Designing a minibinder against a CheW-like domain

How can a small protein grip a surface where charged groups sit beside nonpolar ones? Nonpolar side chains gain from being buried, while charges and backbone groups need new partners when they leave water. Our target, a CheW-like domain-containing protein from Pseudomonadota, poses this problem. Its site includes a strand running from D22 to R26, the nonpolar residues L18, I24 and V90 to V93, and the charged residues R3, R23, R26 and E95. All structures here are modeled, so every effect on binding is a prediction and not a measurement.

Target sequence: MIRLVLLKVDGQTYALHLEAVDRILRMVEVTPLPGAPDVVEGVVNIQGEVVPVVSIRRRLGLTHRAVGVSDSLVVARARTRRLAIIAESVLGVVERPADAVVSTSDIARGIQHIEGVLKTSDGLVLIHDLDRFFSPEEEQSLDLALERG

Starting binder sequence: DEEEELLEFLFELYENNPNAEISRSGNVYDFSFELDDEEFSELLERLPWDNIRDFRYRPLGDDEAEVEAELTVTDEDGRRFRQEFRFRIRFRRR

This is the structural model for those sequences.
């Protein structure tokens, strides 16, 4: 059994493993981070830690949408850093059998940050792997931007 | 409403869990439960996610977890207040 946090972004449902999620907050003011990758909206301060804010919309190449005051900020761990993900809303937590998930090796080459897909009666839910959210170039650009900012 | 339904569910869990503990101090409910995986998943599903302002999940190895949720609650007079729920979960062995 796996537990998933369901997020709404651009009318679609995406998921993160509950074990990766540290905290879910209402949206706060994001400080721009010059030189950061396009998928990075900026940074926020979470209890004294500077946390990069990333956009699933930008990662997927969707139309830009201004961050709303009613949006949710999902703080999660990726490798050794925390990331904050912008979601229009958090729908809840669900539990599913692990074998209900179809891995990306079976579905789509080229979607690096998608770990797997859960089929539901309402459509497909893409499970994001935050450890692979950034390309190596993006990781380098983010590290440089964080050092200078 | 969703907050009342959550409280009804929590008190039912409390009454059906012989090792459960509950306390209230100000606007904070503290629950300590011994749950299996299904009961814990239902607790998480029953949280009123639309009203949650701050949620924290902290697994403590395989046997325990802590969950904190701060939400907006409406009292009998229609006044809105912040209500905090803290859950300490020990997982029942299989």
């Amino acid at each position: 059994m796996i537990r998933l946090v369901l997020l709404k972004v651009d009318g679609q449902t995406y998921a993160l493993h509950l074990e990766a999620v540290d905290r879910i907050l209402r949206m706060v003011e994001v400080t721009p981070l010059p030189g950061a990758p396009d998928v990075v909206e900026g940074v926020v301060n979470i209890q004294g830690e500077v946390v990069p804010v990333v956009s699933i919309r930008r990662r997927l190449g969707l139309t830009h949408r201004a961050v709303g005051v009613s949006d949710s900020l999902v703080v999660a761990r990726a490798r050794t850093r925390r990331l904050a993900i912008i979601a229009e809303s958090v729908l809840g937590v669900v539990e599913r059998p692990a074998d209900a998930v179809v891995s990306t090796s079976d579905i789509a080459r080229g979607i690096q940050h998608i770990e797997g897909v859960l089929k539901t009666s309402d459509g497909l839910v893409l499970i994001h792997d935050l450890d692979r959210f950034f390309s190596p170039e993006e990781e380098q650009s983010l590290d440089l931007a964080l050092e200078r900012g | 409403d969703e907050e009342e339904e959550l409280l009804e569910f929590l008190f039912e869990l409390y009454e059906n869990n012989p090792n459960a503990e509950i306390s209230r101090s100000g606007n904070v409910y503290d629950f300590s439960f011994e749950l299996d995986d299904e009961e814990f998943s239902e607790l998480l599903e029953r949280l009123p996610w639309d009203n949650i302002r701050d949620f924290r999940y902290r697994p403590l190895g395989d046997d325990e977890a802590e969950v904190e949720a701060e939400l907006t609650v409406t009292d009998e007079d229609g006044r809105r207040f912040r209500q905090e729920f803290r859950f300490r979960i020990r997982f029942r062995r299989r």

The binder's third strand pairs with the target through backbone hydrogen bonds, from F55 to target I24 and from Y57 to target D22. Its second helix meets target R3, V93 and E95, and W49, in the loop between them, rests on target V90 to V93. Each mutant is compared with the template, meaning the best design so far. Changes always refer to binder residues.

The first mutant combines E45G, I52R and R56F, and ranks far lower than the template. No reliable complex is modeled. In the template, the I52 backbone hydrogen-bonds to target R26, while R56 lies against target R23 and hydrogen-bonds to target Q47. Phenylalanine cannot make that side-chain bond, R52 adds positive charge near an arginine, and glycine may loosen the second helix. Any of these could contribute.

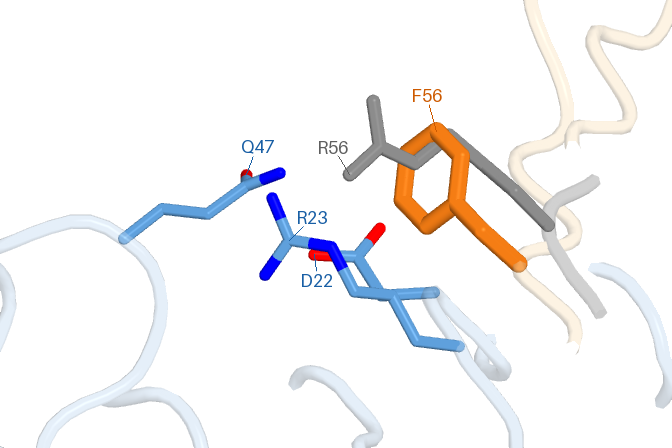
R56F with target D22, R23 and Q47; in close-ups the old side chain is gray, the new one orange and target residues blue. Only one of the repeated predictions is pictured each time, with dashes for its possible hydrogen bonds; the description keeps to bonds found in a majority of the models.

Together, F40V, L44M and E45D are predicted to be very damaging, and leave no dependable binding pose. All lie in the second helix, where F40 rests on target R3 and L44 on target V93. Valine has less reach than phenylalanine, and both valine and aspartate are poor helix formers, so this face may lose its fit.

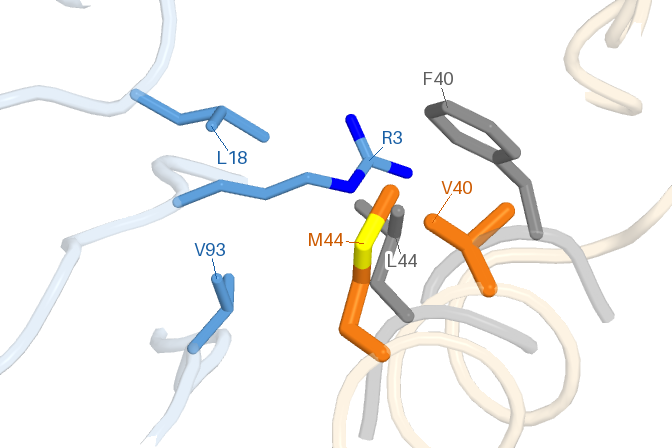
L44M and F40V with target R3, L18 and V93.

P59R, made alone, is predicted to strengthen binding and becomes the template. The contacts do not explain why. P59 has no consistent target contact, and R59 sits near the like charge of target R3. Binder D54 also loses its packing on target L25, and R56 its bond to target Q47. Perhaps removing proline, which lacks a backbone NH, helps the third strand form.

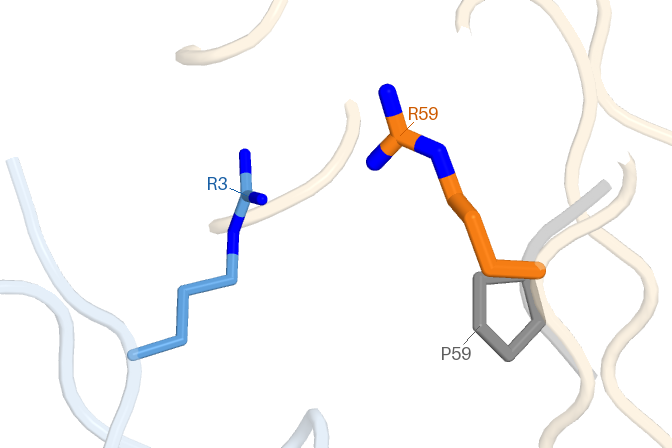
P59R with target R3.

With S25D, E38H and R53Q, the next mutant ranks higher, and all three changes are carried forward. Position 25, in the first strand, stays clear of the target, H38 only grazes target E95, and Q53, like the arginine before it, skims target I24 to R26. Removing a positive charge near target R26 may help, but the credit cannot be assigned.

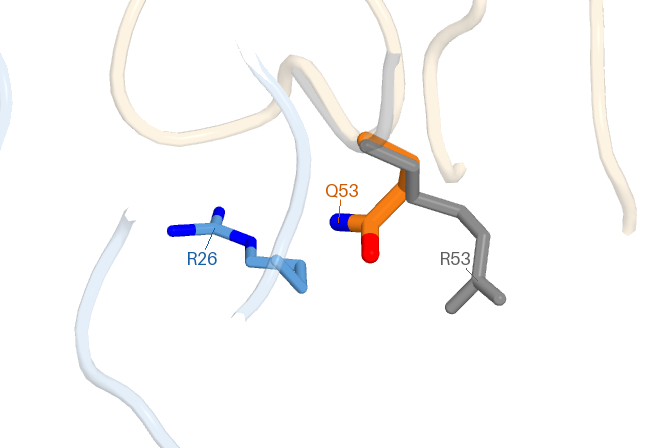
R53Q with target R26.

The combination F40L, Q53L and F55Y is predicted to weaken binding sharply, with no credible pose. In the template, F55 packs against target L18 and I24. Tyrosine would bring a hydroxyl into that nonpolar contact, possibly without a partner. Leucine at 40 also removes the ring lying on target R3, so there is more than one plausible cause.

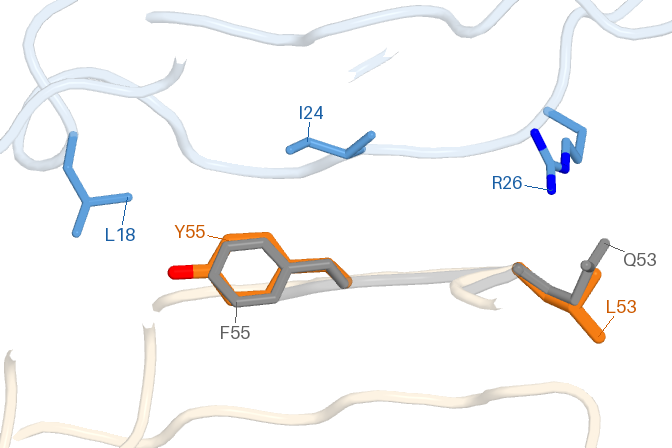
F55Y and Q53L with target L18, I24 and R26.

Q53W, F55M and R56E give a mutant that ranks much lower. Some new contacts look attractive: W53 lies on target R26, and E56 forms a salt bridge with target R23 and packs on target L25. However, M55 loses target L18 and the backbone bond to target I24, which it now hardly reaches. Binder D37 also lets go of target R3. The gains apparently cannot offset these losses in both strand and helix.

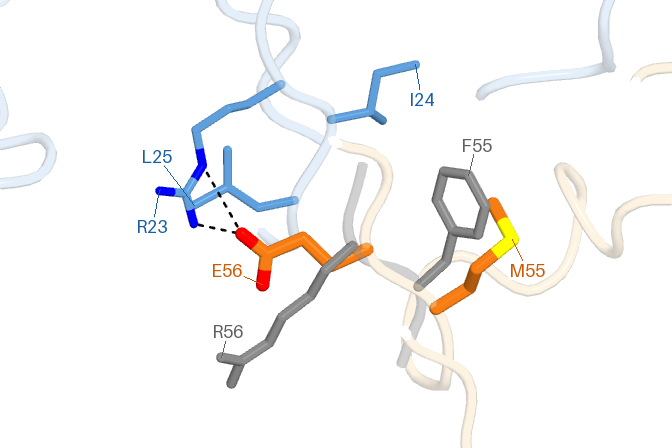
F55M and R56E with target R23, I24 and L25, the old binder laid onto the new pose.

For S41R, D54N and F55D, the prediction is a greatly destabilized complex, and no pose can be trusted. The small S41 hydrogen-bonds to target R3 and E95, where arginine may be too bulky. Asparagine at 54 lacks the charge for the salt bridge to target R23, and aspartate at 55 offers a charge to nonpolar partners.

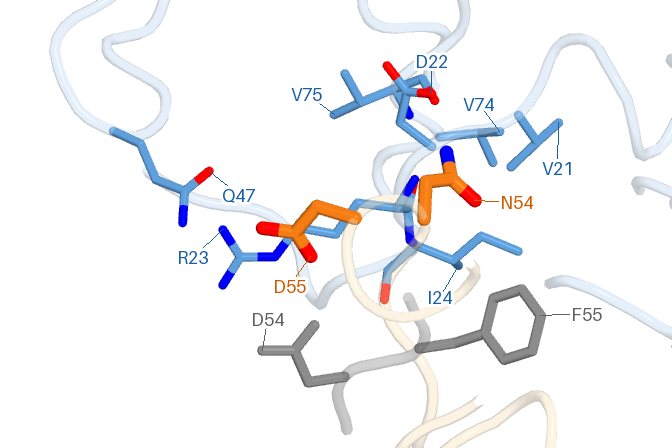
F55D and D54N, laid onto the earlier design's pose, with target V21 to I24, Q47, V74 and V75.

A mutant carrying S41P, E45Q and F55L also ranks far lower. P41 still touches target R3 and E95 but cannot make the serine's hydrogen bonds. In this template E45 packs on target V94 and bonds to the backbone of target E95, whereas Q45 merely brushes target V93. L55 keeps the backbone bond to target I24 but loses the packing on it and on L18, suggesting that strand pairing alone is insufficient.

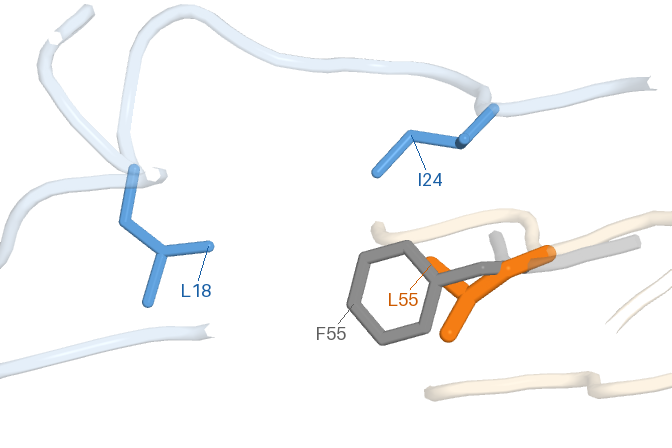
F55L with target L18 and I24.

Changing F40E, Q53E and F55M together is predicted to be strongly damaging. E40 forms a salt bridge with target R3, and E53 gains a salt bridge and a backbone bond with target R26. M55 holds target I24 but loses L18, while binder D37 gives up its salt bridge to target R3 and Y57 its contacts with target E19. Exposed salt bridges compete with water, and may be a poor exchange for aromatic packing.

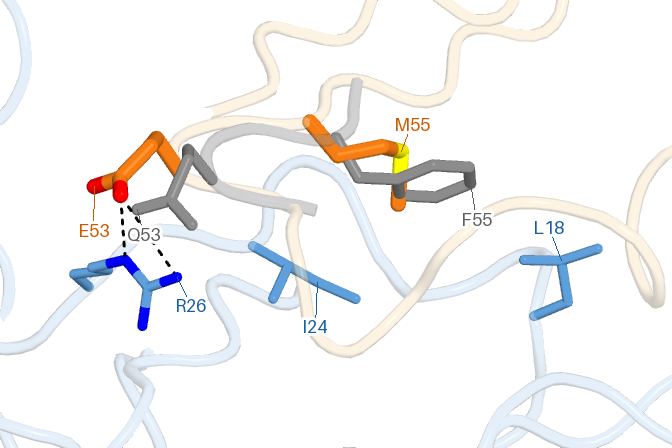
F55M and Q53E with target L18, I24 and R26.

S32T is predicted to be tolerated, ranking about level with the template, and is not kept. Neither side chain at this position in the second strand has a lasting target contact, so the extra methyl group has little to affect at the interface.

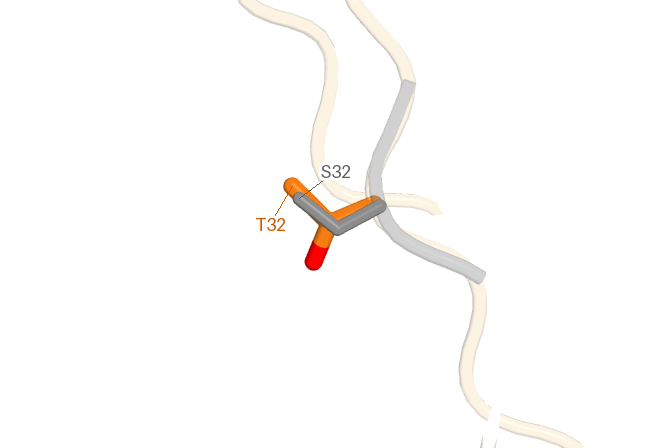
S32T, with no target residue close enough to be drawn.

D37N leaves predicted binding essentially unchanged, and the template stays as it is. On the second helix, N37 keeps the backbone bond to target R3 and replaces the salt bridge with a neutral hydrogen bond. A negative charge therefore seems dispensable here when a polar contact remains.

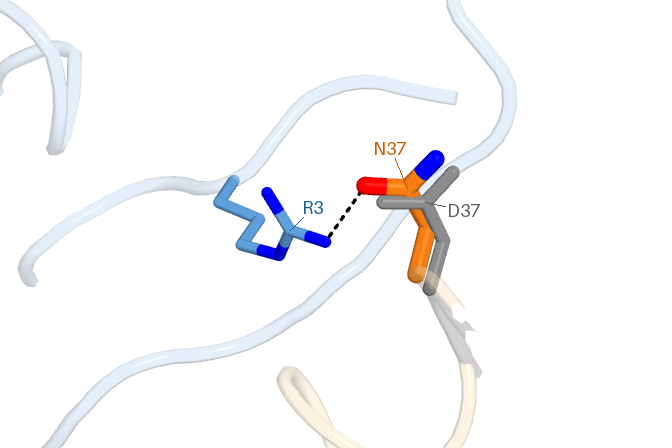
D37N with target R3.

Q53Y ranks about the same as the template and is not adopted. Where glutamine makes only glancing contact, tyrosine packs on target R26 and gains a backbone bond to it. More contacts need not mean a better design, perhaps because burying these polar groups costs about as much as it returns.

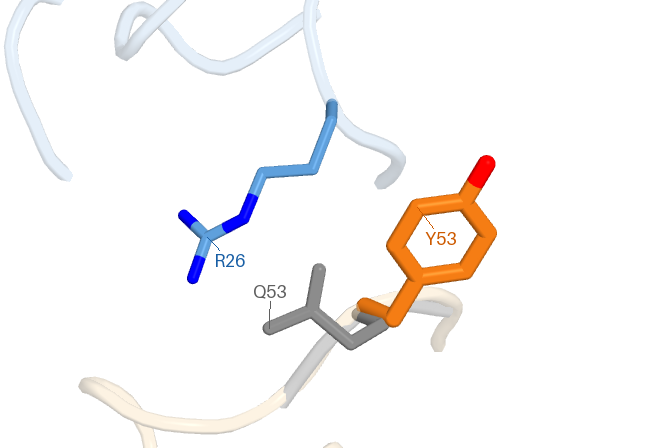
Q53Y with target R26.

Y14E, W49F and N51L are together predicted to be advantageous, and this mutant becomes the template. Position 14, in the first helix, remains away from the target, and L51 is as marginal to target R26 as asparagine was. F49 keeps the tryptophan's packing on target V90, G92 and V93, but not L91. A smaller ring may fit this patch better, though the gain could equally come from the other changes acting on the binder's fold.

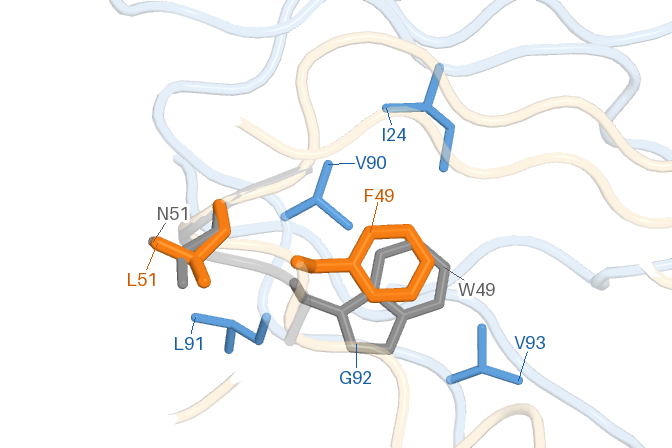
W49F and N51L with target I24 and V90 to V93.

The set F55L, R56F and Y57Q is predicted to destabilize the complex severely, and yields no reliable pose. It rewrites the middle of the pairing strand, removing the rings of F55 and Y57, which both rest on target L18, and the arginine lying along target R23. The backbone could still pair in principle, but probably needs side-chain packing to hold it there.

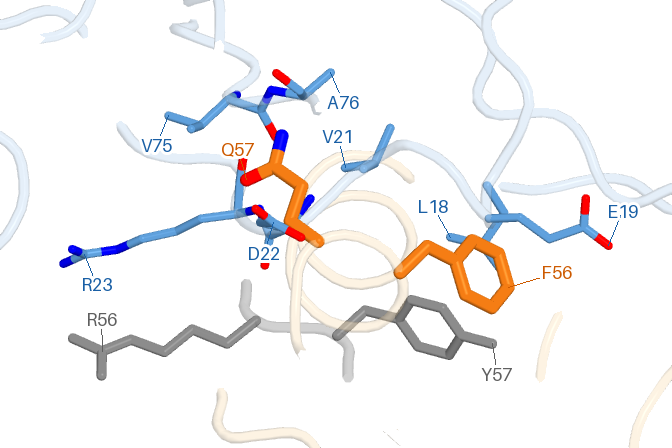
R56F and Y57Q, laid onto the earlier design's pose, with target L18, E19, V21, D22, R23, V75 and A76.

With Q53N, F55Q and Y57F, the design ranks far below the template, again without a convincing pose. Position 53 is peripheral and F57 keeps a ring. The likeliest suspect is thus the polar glutamine at 55, replacing the ring that packs on target L18 and I24, although its effect is not isolated.

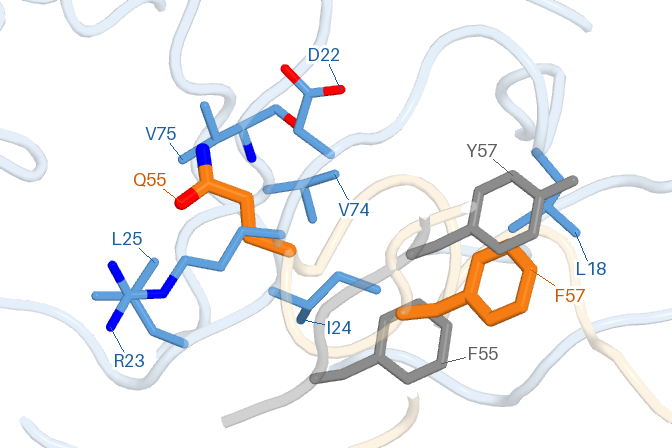
Y57F and F55Q, laid onto the earlier design's pose, with target L18, D22 to L25, V74 and V75.

F49E, F55V and Y57F are predicted to weaken binding greatly, and no well-defined complex emerges. Glutamate would put a charge where F49 covers target V90, G92 and V93. Valine suits a strand but is probably too short to span target L18 and I24. Both nonpolar contacts may be lost at once.

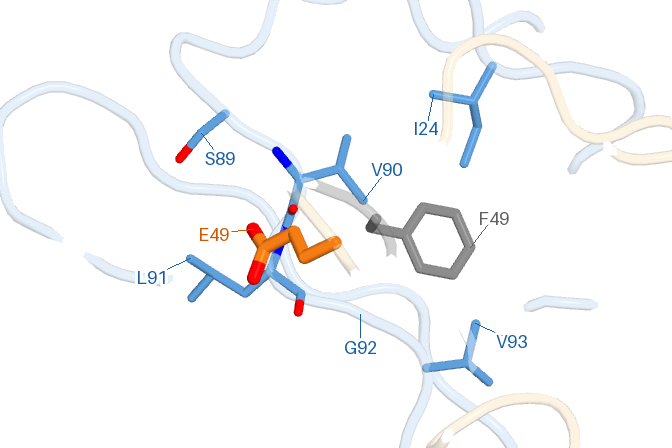
F49E, laid onto the earlier design's pose, with target I24 and S89 to V93.

The best design overall carries Y14E, S25D, E38H, W49F, N51L, R53Q and P59R. It ranks far higher than the start, and its interface is modeled with confidence.

Final binder sequence: DEEEELLEFLFELEENNPNAEISRDGNVYDFSFELDDHEFSELLERLPFDLIQDFRYRRLGDDEAEVEAELTVTDEDGRRFRQEFRFRIRFRRR

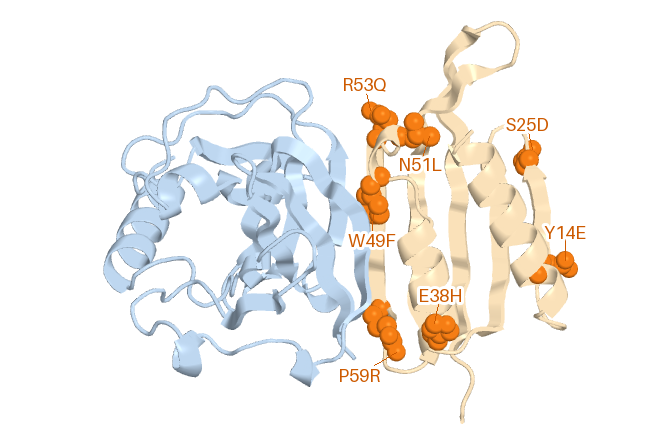
The whole final complex, with the target pale blue, the binder pale orange and side chains that differ from the start as orange spheres.

The predictions favor a binder whose strand pairs with target D22 and I24, supported by aromatic side chains: F55 on target L18 and I24, and Y57 on target L18. Every mutant that replaces F55 ranks far lower, whether the substitute is aliphatic, polar, charged or tyrosine, although each carries other changes too. They also favor a nonpolar ring at 49 over target V90, G92 and V93, and binder D54 paired with target R23.

Along the helix, the favored designs keep F40 against target R3, a small hydrogen-bonding serine at 41, L44 on target V93 and E45 beside target V94 and E95. There is latitude at 37, where aspartate or asparagine serves, and at 53, where glutamine or tyrosine does. The predictions argue against proline at 59, against charges on the nonpolar patches, and against giving up aromatic packing in return for extra salt bridges.